# Side-chain preferences of a minibinder against a DUF3850 domain-containing protein

The target is a DUF3850 domain-containing protein from unclassified Chloroflexota.

Target sequence: METEIYESDPFTAKKQNLLARFTSDYRFQKGDELYIHQGEGRPLKVRLIDVRVHLQDGGRLTRELLALKV

Starting minibinder: GSMYERLRNRIRFDPDTVERGILRLLRKGRYSVAEIKRIVEDAFRERAKDNGIPDEEIAPGLRDFLRLIFDDDDNILPSVEERLRRIARASQ

Computed backbone of the complex, before any changes:
């Protein structure tokens, strides 16, 4: 499933910066903590605050993960 | 139950997420508790309006939600402060 992770405002849930884009069948849930490796240095740690699944034309599923840096 | 509990799933205004947002604002050190409360109130009203909540339900729903986090004097409830301290420790 095509997946995007956005940094998001915790109050309005508006999407901010795109943190990652990938394809995976991993079952993400609200409350999961992820370490996003973006090259050299410490990975970015985030906590998922929302999981949004979209049914696209032709029955393809896509997924947006909203996250807070922690 | 409370009006907020009746609205909870429609507006997805989750206390845990809001508390984490509050912690982030407190860590920045440029927000009073009263300013934080206003940010929460404005966000609640926006989310409620976007989800079609009738005006007569918004105010009592917001009042019930705010009682989960703040006292009547714009202080954060001691139980919430304790949760925020635990969250802050776990992020080290």
């Amino acid at each position: 499933m095509e997946t995007e992770i956005y940094e998001s405002d915790p109050f309005t849930a508006k999407k901010q910066n795109l943190l990652a884009r990938f394809t995976s069948d991993y079952r993400f849930q609200k409350g999961d903590e992820l370490y996003i490796h973006q090259g050299e240095g410490r990975p970015l740690k985030v906590r998922l605050i929302d999981v949004r699944v979209h049914l696209q034309d032709g029955g393809r599923l896509t997924r947006e993960l909203l996250a807070l840096k922690v | 139950g409370s009006m907020y509990e009746r609205l909870r799933n429609r507006i997805r205004f989750d206390p845990d997420t809001v508390e984490r947002g509050i912690l982030r604002l407190l860590r920045k050190g440029r927000y009073s508790v009263a300013e934080i409360k206003r940010i929460v109130e404005d966000a609640f009203r926006e989310r409620a309006k976007d989800n079609g909540i009738p005006d007569e339900e918004i105010a009592p729903g917001l009042r019930d939600f705010l009682r989960l986090i703040f006292d009547d004097d714009d202080n954060i409830l001691p139980s919430v402060e304790e949760r925020l301290r635990r969250i802050a420790r776990a992020s080290q």

All structures and binding effects described here are inferred by computation, not measured in experiments.

## Contacts around the target's Phe11 loop

The first variant is R12H+L25E+E46D. In the starting design, which serves as the baseline, binder Arg12 and Glu46 form salt bridges with target Asp50 and Lys14, respectively, while Leu25 packs against target Phe11. The variant is predicted to perform worse than the baseline. No reliable bound arrangement emerges. A carboxylate beside an aromatic ring and shortened salt-bridge partners are both plausible liabilities, but their effects cannot be separated.

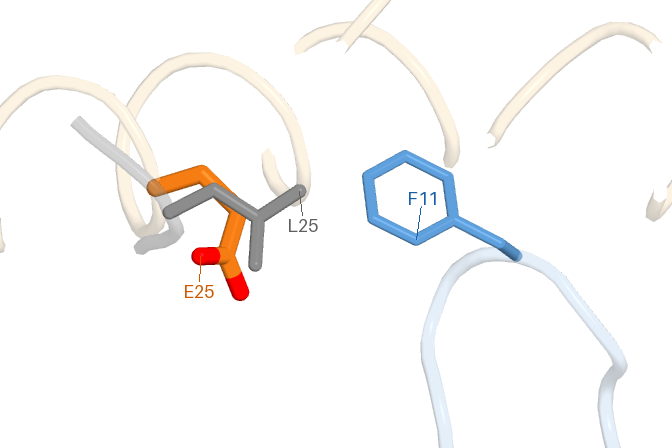
L25E beside target Phe11, with the old side chain in gray, the new one in orange and target residues in blue. Only one of the repeated predictions is pictured each time, with dashes for its possible hydrogen bonds; the description keeps to bonds found in a majority of the models.

I22V shortens another binder side chain that rests on target Phe11. The calculations indicate that it disfavors complex formation, and the binder finds no well-defined position. Valine lacks just one carbon of isoleucine, so hydrophobic packing here may be sensitive to small losses.

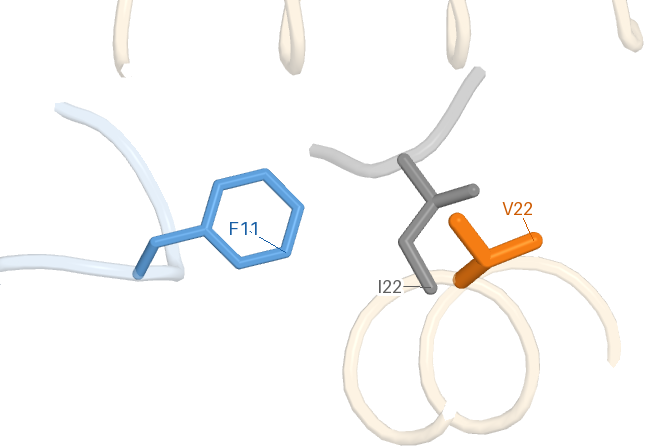
I22V and target Phe11.

R47Y replaces the binder's Arg47, which hydrogen-bonds to the backbone of target Phe11 and lies against Thr12. Predicted binding worsens, and the complex cannot be modelled with confidence. A rigid phenol probably cannot reproduce the reach and hydrogen-bond donors that arginine offers this loop.

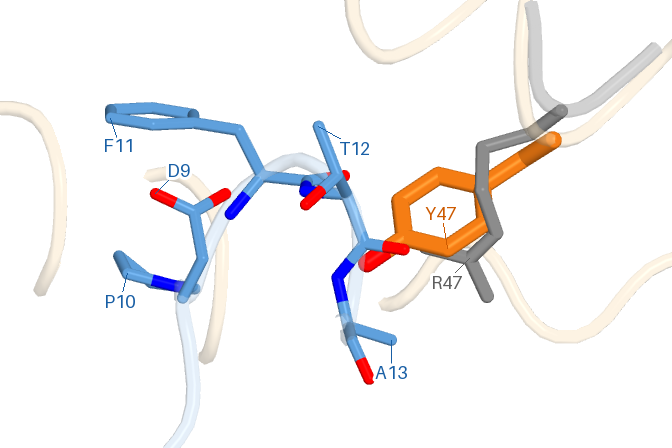
R47Y, overlaid on the baseline pose, with target residues Asp9 to Ala13.

## Helix 2 and the target's strands

R24N alters binder Arg24, the salt-bridge partner of target Glu7. All told, the variant is expected to bind much as the baseline does and is not retained. Asn24 only grazes target Lys69, and binder Arg47 loses its hydrogen bond to the Phe11 backbone. Neither that bond nor the salt bridge appears indispensable.

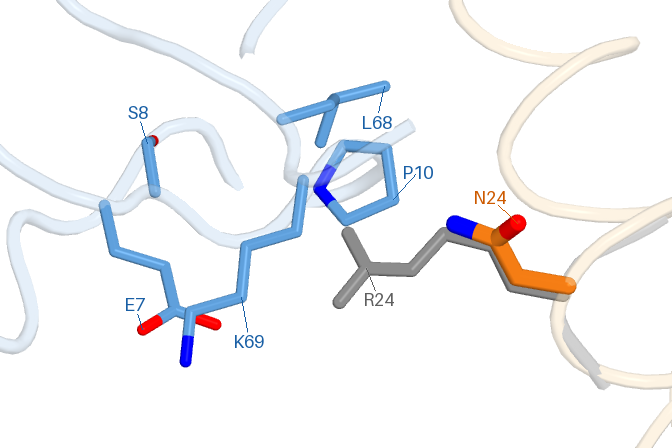
R24N with target Glu7, Pro10, Leu68 and Lys69.

R20W acts on binder Arg20, which lies against target Arg47 and Leu68, placing two positive charges close together. It is predicted to enhance affinity and becomes the baseline. Trp20 packs against target Lys30, Arg47 and Ile49. Binder Asp16 gains a salt bridge and Thr17 a hydrogen bond, both to Lys30, while Arg24 settles on target Leu68. The indole likely relieves repulsion and provides a broad surface for the aliphatic portions of these target side chains.

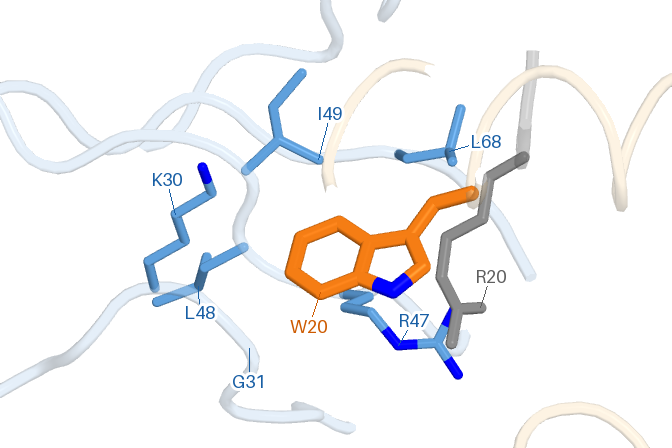
R20W among target Lys30, Arg47, Ile49 and Leu68.

## Helices 2 and 3 on either side of Phe11

A43M+E46K+R47A changes binder Ala43, which contacts target Phe11, along with Glu46, paired with target Lys14, and Arg47, bonded to the loop backbone. The variant performs far worse than the baseline in the predictions and has no dependable pose. Crowding by methionine, repulsion between lysines and removal of the arginine could each contribute.

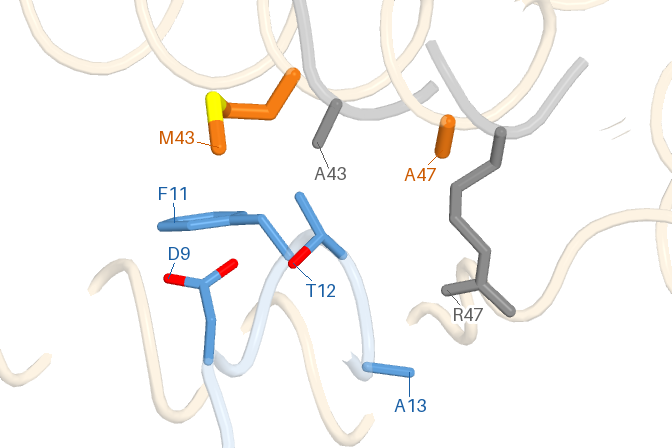
A43M and R47A with target Asp9, Phe11, Thr12 and Ala13.

R24L revisits binder Arg24, now resting on target Leu68. The calculations indicate that it is neutral toward complex formation, so the baseline stands. Leu24 keeps that contact, while binder Trp20 exchanges target Ile49 for Leu68 and Val70. Position 24 evidently does not need a charge.

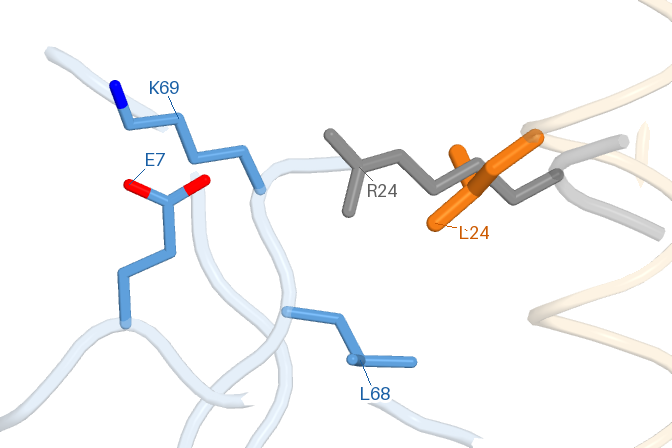
R24L with target Glu7, Leu68 and Lys69.

V18A+L25V+R47Q shrinks binder Val18 and Leu25, both in contact with target Phe11, and replaces Arg47 at the same loop. Predicted binding deteriorates sharply, with no credible docking arrangement. Thinner hydrophobic cover for the ring may compound the loss of arginine.

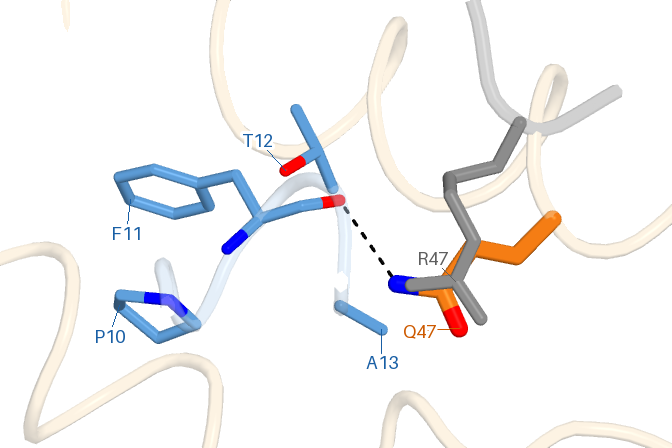
R47Q with target Pro10, Phe11, Thr12 and Ala13.

N9D+E46F+R47Q changes binder Asn9, which has no persistent target contact, Glu46, which pairs with target Lys14, and again Arg47 at the Phe11 backbone. Overall, the variant is expected to bind much more weakly. Its placement is unresolved. Replacement of Arg47 recurs among the unfavorable variants, making it a suspect, although this combination does not isolate it.

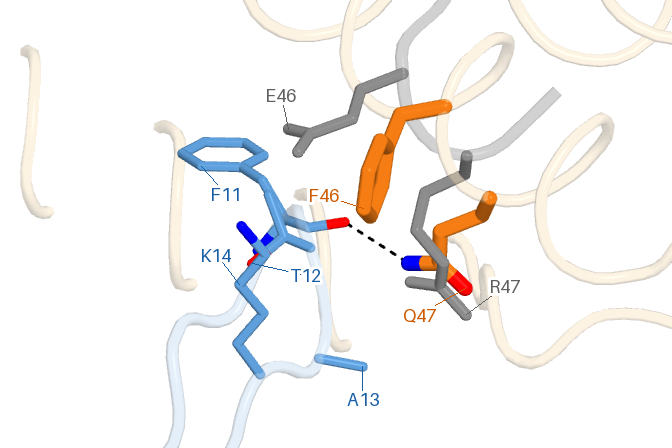
R47Q and E46F with target residues Phe11 to Lys14.

V18I+R24L+A43G alters binder Val18 and Ala43, both against target Phe11, and Arg24, against target Leu68. The combination is predicted to raise affinity and is carried forward. Ile18 and Leu24 keep their predecessors' partners, whereas Gly43 only brushes Phe11 and Thr12. Binder Glu46 now reaches target Thr12 and Arg47 reaches Ala13; Trp20 trades target Ile49 for Val70, and Ile22 leaves Phe11.

Because R24L alone is neutral, the gain probably involves the other substitutions. More bulk at position 18 and less at 43 may let the target loop sit more comfortably between the helices.

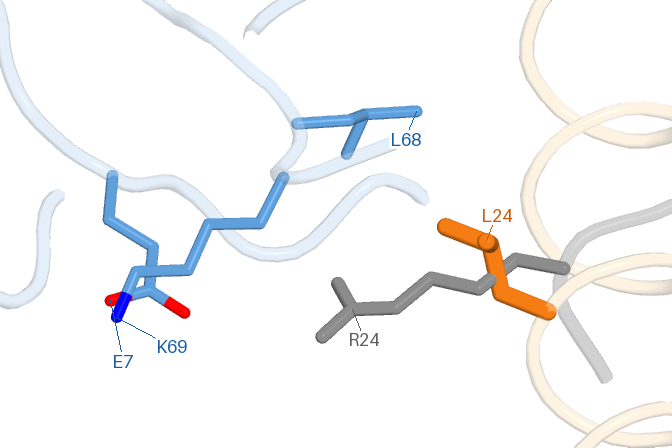
R24L with target Glu7, Leu68 and Lys69.

## The rim of the Phe11 site

E46F replaces binder Glu46, which now touches target Thr12 as well as pairing with Lys14. The variant is predicted to perform on par with the baseline and is set aside. Phe46 lies against both residues, suggesting that nonpolar contact with the threonine methyl group and lysine chain compensates for the salt bridge.

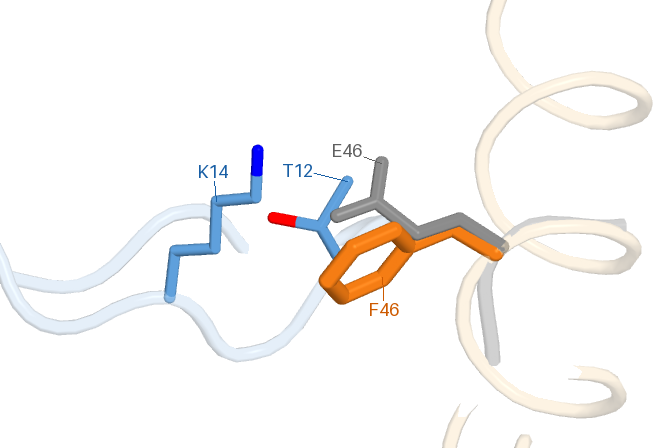
E46F with target Thr12 and Lys14.

F13A+N51A+E56S removes the ring of binder Phe13 from target Phe11 and changes Asn51 and Glu56, neither of which contacts the target consistently. The calculations indicate that the set disfavors complex formation. None of the new residues holds a contact, and binder Asp16 loses its salt bridge to target Lys30. Binder Glu46 does gain packing on target Lys14, and Arg47 recovers its backbone hydrogen bond. Lost aromatic packing is the most direct explanation, though indirect effects of the other substitutions remain possible.

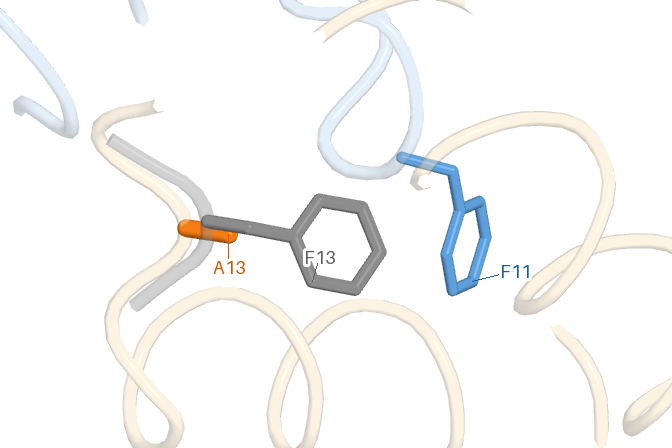
F13A and target Phe11.

L24Y+I39V+E46F changes binder Leu24 on target Leu68, Ile39 on Phe11, and Glu46 on Thr12 and Lys14. Predicted binding improves, and this variant becomes the baseline. Each new side chain retains the same partners, while binder Trp20 leaves target Val70 for Lys30, Gly31 and Ile49. Since E46F alone is neutral, the benefit probably involves Tyr24, Val39 or their interplay with Phe46, perhaps through the reseating of Trp20.

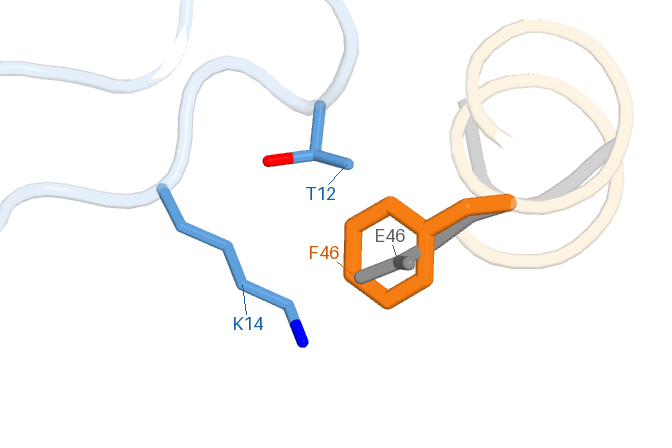
E46F with target Thr12 and Lys14.

## The interface core and its polar borders

T17H+I18K+F44I involves binder Thr17, which rests on target Pro10 and Ile49 and hydrogen-bonds to Lys30, Ile18, which packs on Phe11, and Phe44, which skims that ring. Taken together, the substitutions are expected to weaken binding greatly. No convincing complex forms. Burying lysine beside Phe11 would be costly, and histidine may not fit the threonine's space.

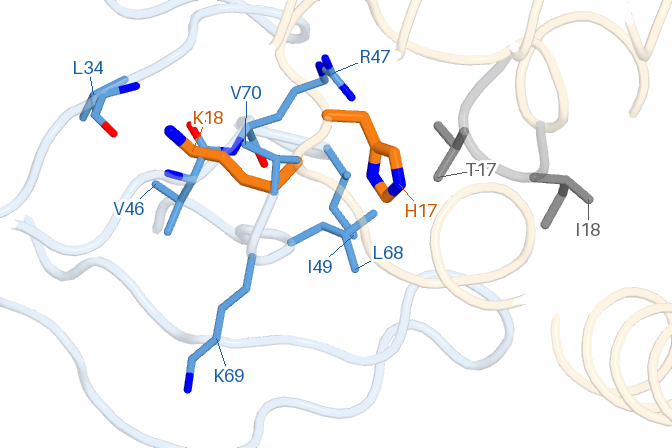
T17H and I18K, overlaid on the baseline pose, with target residues including Arg47, Ile49 and Leu68.

G21N+L25I+F46W alters binder Gly21, lightly touching target Pro10, Phe11 and Leu68, together with Leu25 on Phe11 and Phe46 on Thr12 and Lys14. Affinity is predicted to fall steeply, and the binding geometry becomes uncertain. A side chain at position 21 may obstruct the close approach of helix 2, although altered branching at 25 or added bulk at 46 could also matter.

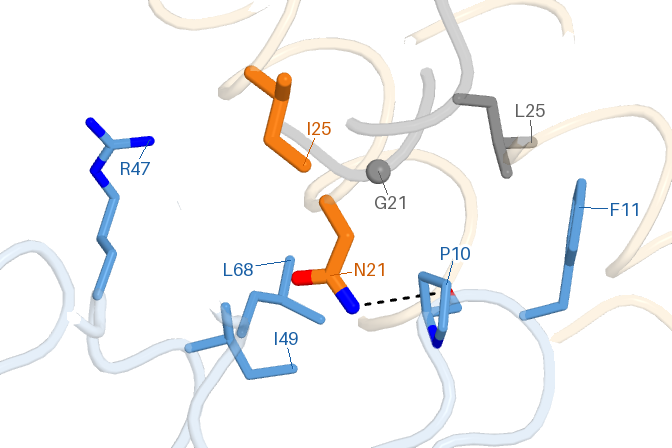
G21N and L25I with target Pro10, Phe11, Arg47, Ile49 and Leu68.

R12Q+G43D+F44Y replaces binder Arg12, paired with target Asp50 but also near Arg52, and Gly43 and Phe44, both in slight contact with the target's Phe11 loop. The variant is computed to perform far worse than the baseline, with no trustworthy pose. It removes a salt bridge and brings polar groups toward the hydrophobic core, either of which could be responsible.

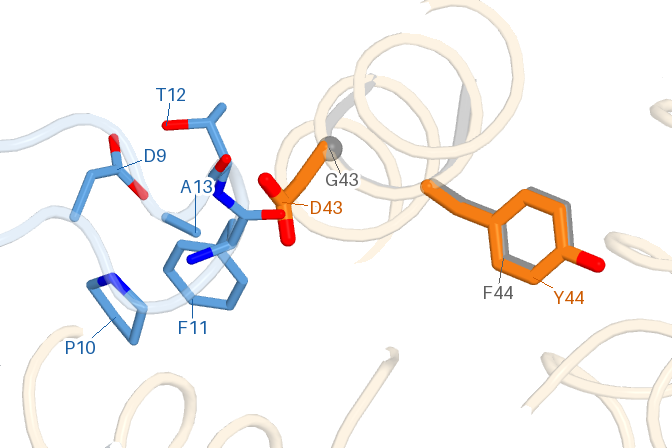
G43D and F44Y, overlaid on the baseline pose, with target residues Asp9 to Ala13.

T17N+F44L+S91N changes binder Thr17 at target Pro10, Lys30 and Ile49, Phe44 at the edge of Phe11, and Ser91, which hydrogen-bonds to target Glu33 and Arg47 and, through its backbone, to Lys45. The calculations indicate that the combination strongly disfavors complex formation. Asn17 packs on Ile49 and bonds to its backbone, Leu44 still grazes Phe11, and Asn91 retains only faint contact with Glu33 and Lys45.

The binder also loses the salt bridges of Arg12 and Asp16 and the packing of Phe13. New contacts from Asp14 to target Lys30 and Trp20 to Val70 apparently cannot offset the disrupted polar network.

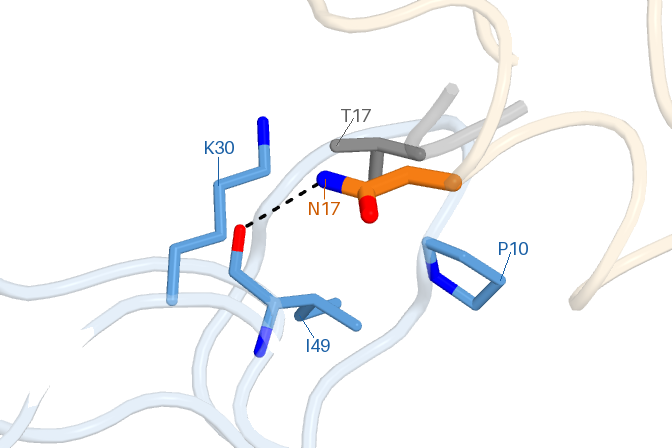
T17N with target Pro10, Lys30 and Ile49.

I18S+Y24K+R47F replaces binder Ile18 on target Phe11, Tyr24 on Leu68, and Arg47, which lies along Thr12 and Ala13 near target Arg52. Predicted binding worsens substantially, and no bound position is well supported. Any relief of repulsion from Arg52 is presumably outweighed by lost hydrophobic packing or the missing arginine.

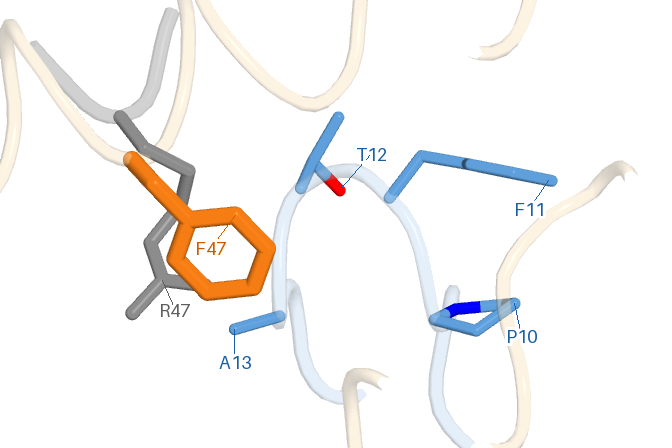
R47F, overlaid on the baseline pose, with target residues Pro10 to Ala13.

## What the target favors

The best design is V18I+R20W+R24Y+I39V+A43G+E46F relative to the start. It is predicted to bind far better than the starting design, with a confidently modelled interface.

Final sequence: GSMYERLRNRIRFDPDTIEWGILYLLRKGRYSVAEIKRVVEDGFRFRAKDNGIPDEEIAPGLRDFLRLIFDDDDNILPSVEERLRRIARASQ

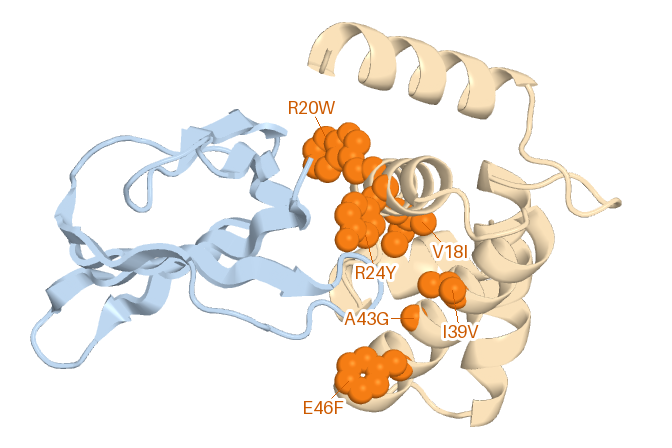
The final complex, with the target in pale blue, the binder in pale orange and side chains that differ from the start as orange spheres.

Above all, the predictions favor a fitted hydrophobic enclosure for target Phe11, formed by binder Phe13, Ile18, Leu25, Val39 and Val40. They also favor retaining Ile22 and leaving little or no side chain at positions 21 and 43. Charged or polar additions around this ring accompany poorer predictions, although those variants all contain several substitutions.

On the target's strands and the adjoining Lys30, the clearest individual gain comes from tryptophan at binder position 20, in place of an arginine that faces target Arg47. Positions 24 and 46 are more permissive: the first accepts arginine, asparagine or leucine and ends as tyrosine on target Leu68, while the second accepts glutamate or phenylalanine against Thr12 and Lys14.

At the borders, the predictions favor keeping binder Arg12 opposite target Asp50, Asp14 and Asp16 opposite Lys30, and the small hydroxyl side chains of Thr17 and Ser91, though none is tested alone. Replacing binder Arg47 is best avoided, since every variant lacking it is predicted to bind more weakly.